# Fitting a minibinder to phosphopantetheine adenylyltransferase

How can one small protein cover a greasy helical surface and also satisfy a neighbouring cleft lined with charges and exposed backbone? That is the problem posed by this site on phosphopantetheine adenylyltransferase from Legionellales.

Target sequence: MKTAIFPGTFDPVTKGHEDLIARAVKLCDRLIVGVATSARKAPHFVLDDRLAMCQLAFSQFDSVDIVPVSGLLVDCAREHGAEVIVRGLRAVSDFDYEFQLAGMNDMLAPDIETVFLPSTQEYAYLSATMVREILMLERDPSLFLSPVVFDYIQALS

Starting binder, 93 residues: EYFSLNFGGKVLDENSKKVSYDDDIKIKLGKEGDFYYIDIYIKPGTDFDLDNIKDFVDIDDDDSELLVVRGKFDKEQLREVIKEIQDFFLDRF

All structures and binding effects here, however believable, are computed predictions and have not been measured. Each candidate makes changes to the parent sequence, the best binder so far, and these carry forward only if it outranks that parent.

## 1. What does L29->I + D87->N + D91->R do?

Prediction: The candidate ranks lower. Binder D91 pairs with target R132, and arginine replaces that salt bridge with a like charge, a plausible cost. Binder N87 also loses the hydrogen bond to target S38, and I29 no longer reaches target G103, so the blame may be shared.

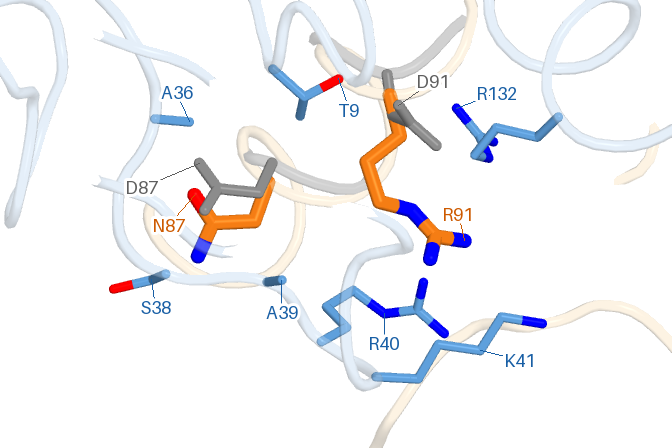
D91->R and D87->N near target T9, S38 and R132, with old side chains gray, new ones orange and target residues blue. Dashes in these pictures mark polar contacts in a single prediction; some don't hold up in repeat predictions, and the text doesn't count them.

## 2. How does F7->L + K26->R + I82->L fare?

Prediction: It ranks worse. Binder L82 meets target L72, M104 and L108 as isoleucine does, position 7 stays off the interface, and the new arginine gains a salt bridge to target D96. Contacts lost elsewhere, including binder L78 against target M107, may reflect a poorer fit.

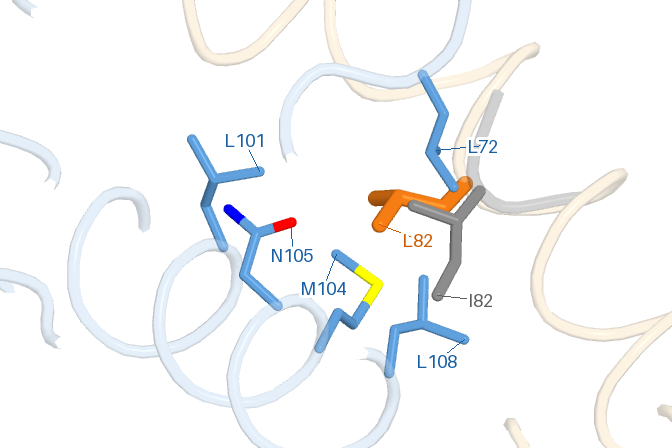
I82->L beside target L72, M104 and L108.

## 3. What follows from L90->S + R92->Y + F93->Y?

Prediction: The design ranks lower, and its pose shifts. Serine gives up binder L90's nonpolar contacts with target P7 and L101. Binder Y92 stays against target Y97, but Y93 leaves the phenylalanine's place by target H17 and L20. Together, these changes seem to unseat the binder's tail.

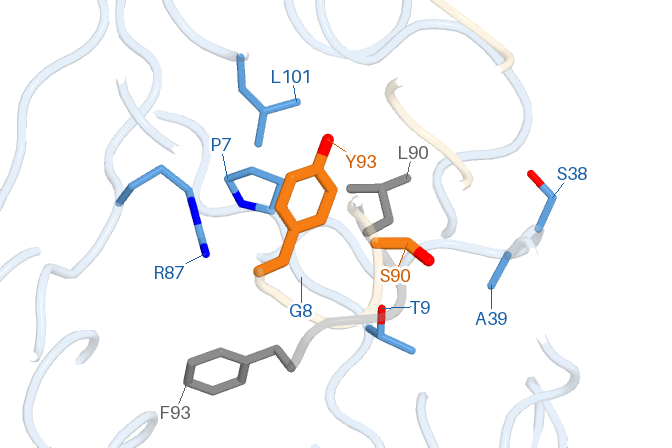
F93->Y and L90->S near target P7, R87 and L101, with the old binder overlaid on the new pose.

## 4. Where does D47->Y + K83->V + D87->G land?

Prediction: It ranks about level with the parent sequence, which stays. Binder Y47 still meets target K41, and V83 still meets target G71 and L72. Glycine loses the hydrogen bond to target S38, suggesting that this bond is dispensable or its loss is offset.

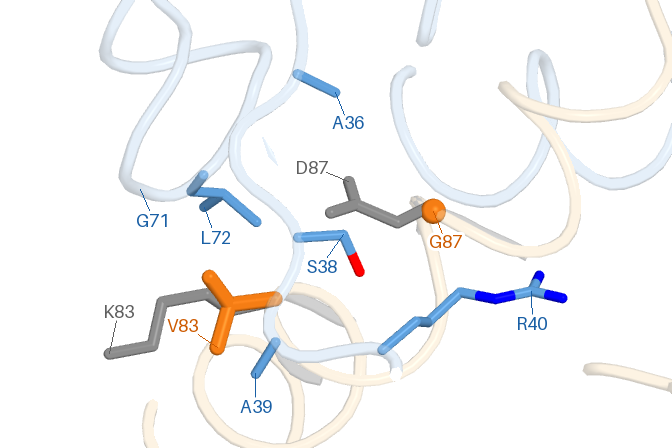
D87->G and K83->V near target S38, G71 and L72.

## 5. What about R79->Y + R92->K?

Prediction: This pair ranks worse. Tyrosine keeps binder R79's contact with target L72 but cannot form its salt bridge to target D75. Binder K92 preserves the contacts with target R90 and Y97, making the lost charge pair the likelier cause.

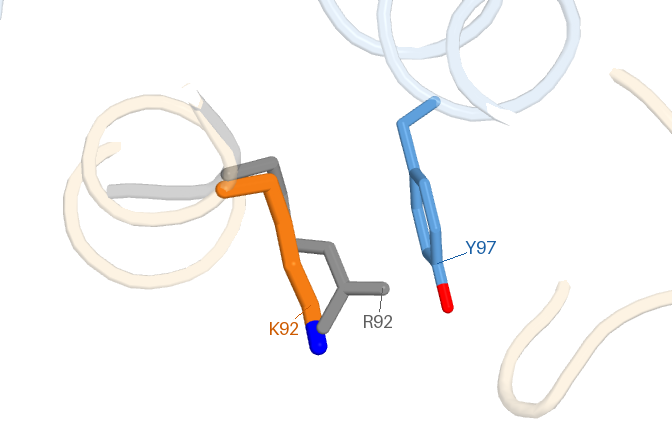
R92->K beside target Y97.

## 6. How does I27->V + K83->Y compare?

Prediction: It ranks higher and becomes the parent sequence. Binder Y83 keeps lysine's contacts with target G71 and L72 and extends to target R40, which now also forms a salt bridge with binder E84. On the first strand, V27 loses target M104 but retains its backbone hydrogen bond to target Q100. Engaging the target arginine may explain the gain, though neither change is tested alone.

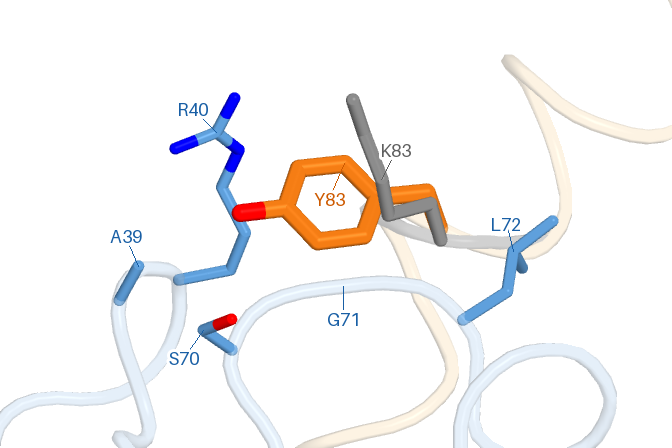
K83->Y near target R40, G71 and L72.

## 7. What happens with L78->Y + Y83->V?

Prediction: The candidate ranks lower, with a shifted pose. Binder L78 rests against target M107 and L108, whereas tyrosine only grazes them, perhaps being too bulky to settle there. Valine at 83 also surrenders the contact with target R40.

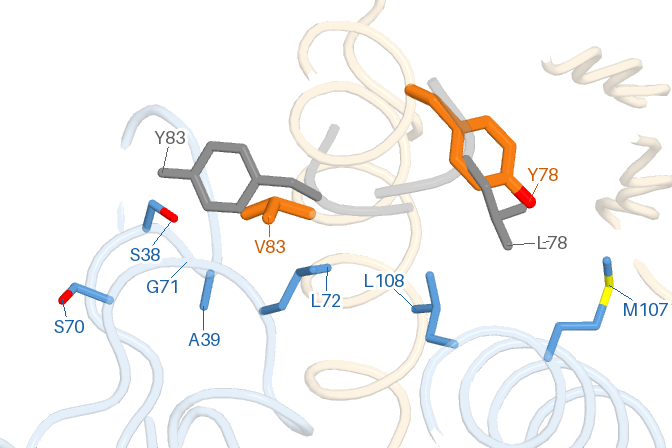
Y83->V and L78->Y near target G71, L72, M107 and L108.

## 8. What does D23->E + Y83->F + F88->L bring?

Prediction: It ranks worse. Binder E23 loses the hydrogen bond to target Y97. Binder F83, lacking the hydroxyl, no longer reaches target R40, and L88 largely withdraws from target R40 and K41. Thinner coverage of this basic loop probably contributes.

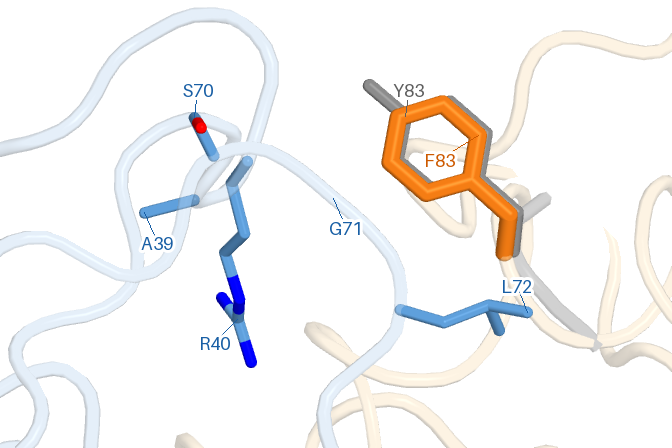
Y83->F near target R40, G71 and L72.

## 9. How does D23->N + F89->Y + F93->N fare?

Prediction: This one ranks far lower. Binder N93 makes hydrogen bonds but loses the ring's contacts with target L20, L89 and R90. Binder Y89 adds a hydrogen bond to target Q100, while N23 switches its bond from target Y97 to D96. The new polar contacts apparently cannot repay lost packing or the cost of burying a hydroxyl.

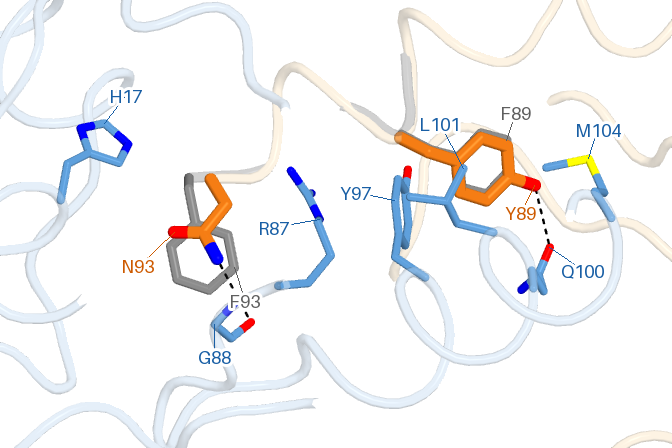
F93->N and F89->Y near target H17, G88, Q100 and L101.

## 10. Where does D23->V + V27->M + R92->Y land?

Prediction: It ranks below the parent sequence. Binder M27 reaches target M104, but V23 cannot keep the hydrogen bond to target Y97, and Y92 loses a salt bridge that arginine makes with target D94 in this parent. Which change matters most is unresolved.

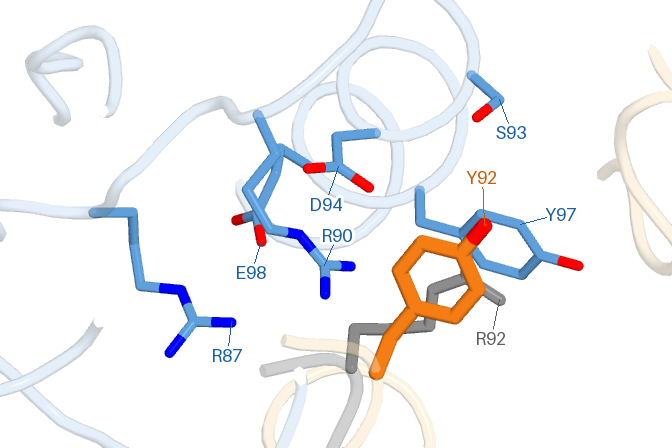
R92->Y near target R90, D94 and Y97.

## 11. What follows from S20->A + L78->I + F93->G?

Prediction: The design ranks worse. Glycine removes the binder ring lying against target L20, G88 and R90, again suggesting that this pocket favors being filled. Binder I78 also loses target L108, while position 20 has little contact to lose.

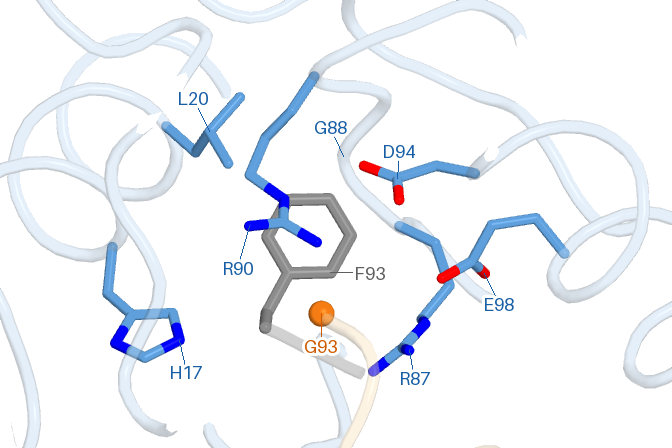
F93->G near target H17, L20, G88 and R90.

## 12. What about E1->L + D13->E + D23->L?

Prediction: These changes rank lower. Binder positions 1 and 13 have no lasting target contact before or after. Binder L23 lies against target D96 and Y97 but lacks aspartate's hydrogen bond to the latter, a possible reason for the drop.

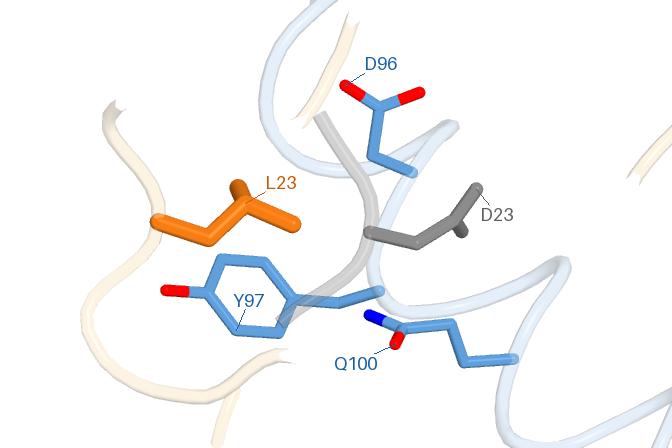
D23->L near target D96 and Y97, with the old binder overlaid on the new pose.

## 13. How does L29->V + I85->F + L90->F compare?

Prediction: It ranks far worse. Binder F90 touches more of the cleft, adding target G8, A36, L73 and L101 to P7. Yet binder V29 and F85 both lose target M104. Uncovering that methionine, crowding the cleft, or both could outweigh the added contact.

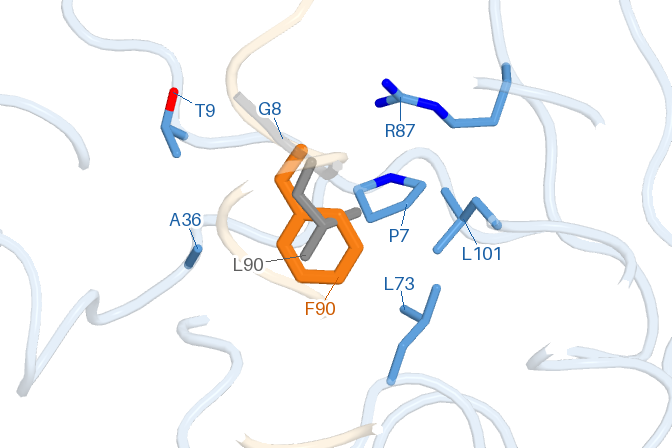
L90->F among target P7, A36, L73 and L101.

## 14. What does D47->T + E84->M do?

Prediction: The pair ranks lower. Neutral methionine cannot keep binder E84's salt bridge to target R40, and threonine removes another acid that brushes the same arginine. Negative charge appears useful here.

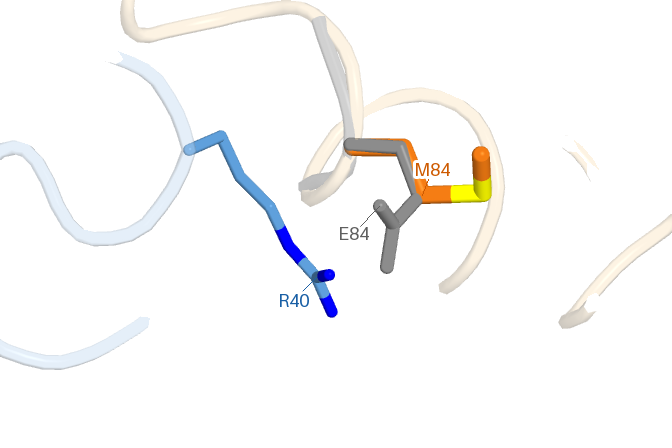
E84->M beside target R40.

## 15. What happens with S64->E + I85->L + R92->K?

Prediction: The candidate ranks better, and all its changes enter the parent sequence. Binder position 64 stays off the interface, L85 meets target M104 as isoleucine does, and K92 keeps target Y97. Lysine sheds both a like-charge approach to target R90 and a salt bridge to target D94. The contacts do not clearly explain the gain, though leucine's greater preference for helices may help.

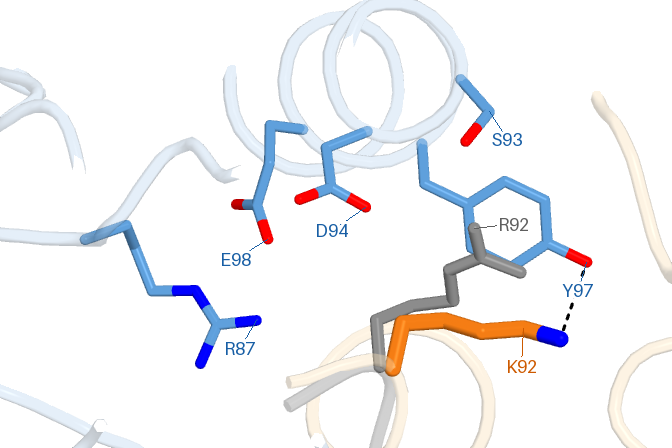
R92->K near target D94 and Y97.

## 16. What does D24->L + Y36->T + D91->E bring?

Prediction: It ranks far lower. Binder E91 keeps its charge but trades salt bridges with target K41 and R132 for pairing with target R40, so side-chain length may matter. Binder L24 also loses the hydrogen bond to target Y97, while the smaller T36 still touches target M107.

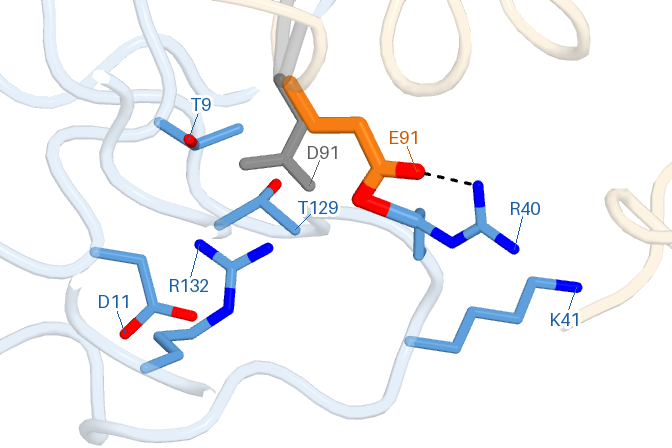
D91->E near target R40, K41 and R132.

## 17. How does Y37->D + I38->V + F89->Y fare?

Prediction: The design ranks far worse. Binder strand positions 37 and 38 fall away from target M107, while Y89 again adds a hydrogen bond to target Q100. Both candidates carrying this tyrosine drop sharply, hinting that its hydroxyl suits the largely nonpolar pocket poorly, though neither isolates it.

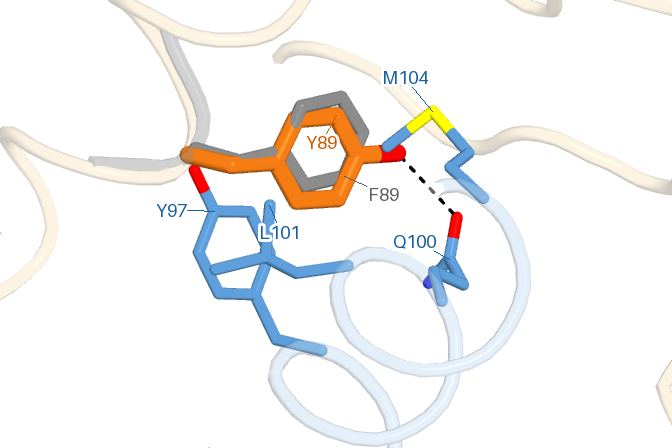
F89->Y among target Y97, Q100, L101 and M104.

## 18. Where does F7->L + I82->V land?

Prediction: Its rank is essentially unchanged, and the parent sequence stays. Binder V82 retains target L72, M104 and L108, and position 7 remains off the interface. Since F7->L is tolerated here, candidate 2's drop more plausibly comes from K26->R or I82->L.

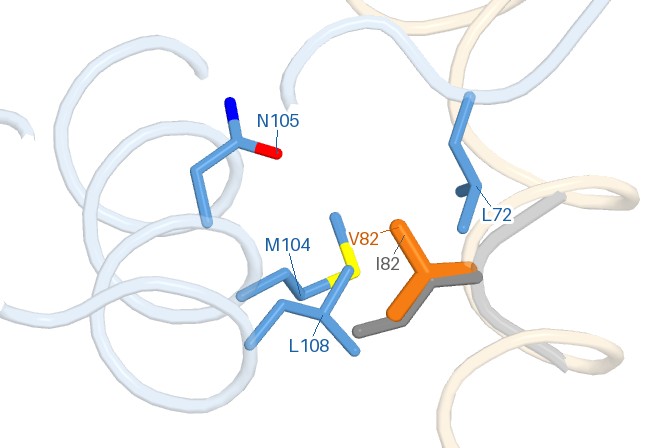
I82->V beside target L72, M104 and L108.

## Which design ranks highest, and what does this target want?

Candidate 15, carrying I27->V + S64->E + K83->Y + I85->L + R92->K, ranks far higher than the start, and its interface is predicted with confidence.

Final sequence: EYFSLNFGGKVLDENSKKVSYDDDIKVKLGKEGDFYYIDIYIKPGTDFDLDNIKDFVDIDDDDEELLVVRGKFDKEQLREVIYELQDFFLDKF

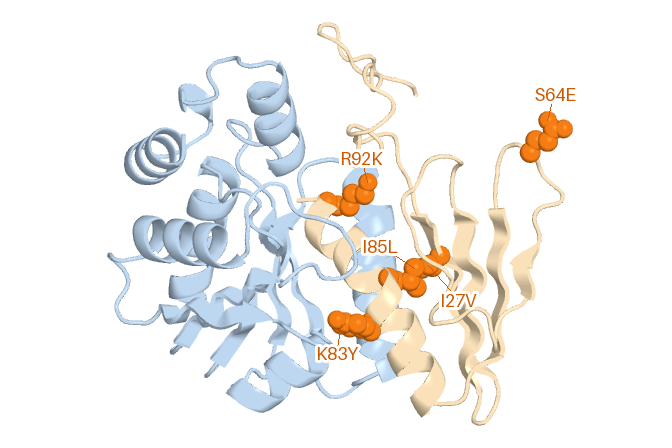
The final complex, with the target pale blue, the binder pale orange and side chains that differ from the start as orange spheres.

The predictions favor a binder helix with aliphatic side chains against target L72, M104, M107 and L108: leucine at 78 and 85, and isoleucine or valine at 82. Binder strand residues L29, Y36 and I38 extend that cover. Toward the tail, they favor phenylalanine at 89 and 93, with leucine at 90.

Around this core, the predictions favor precisely placed polar groups: binder R79 by target D75, binder Y83 and E84 by target R40, binder D91 between target K41 and R132, and the binder's aspartates at 23 and 24 near target Y97.

They disfavor aromatic bulk at binder 78 or 85, added hydroxyls at 89 or 93, a small residue at 93, and a longer or positive side chain at 91. Because the changes come in groups, each of these preferences remains an inference.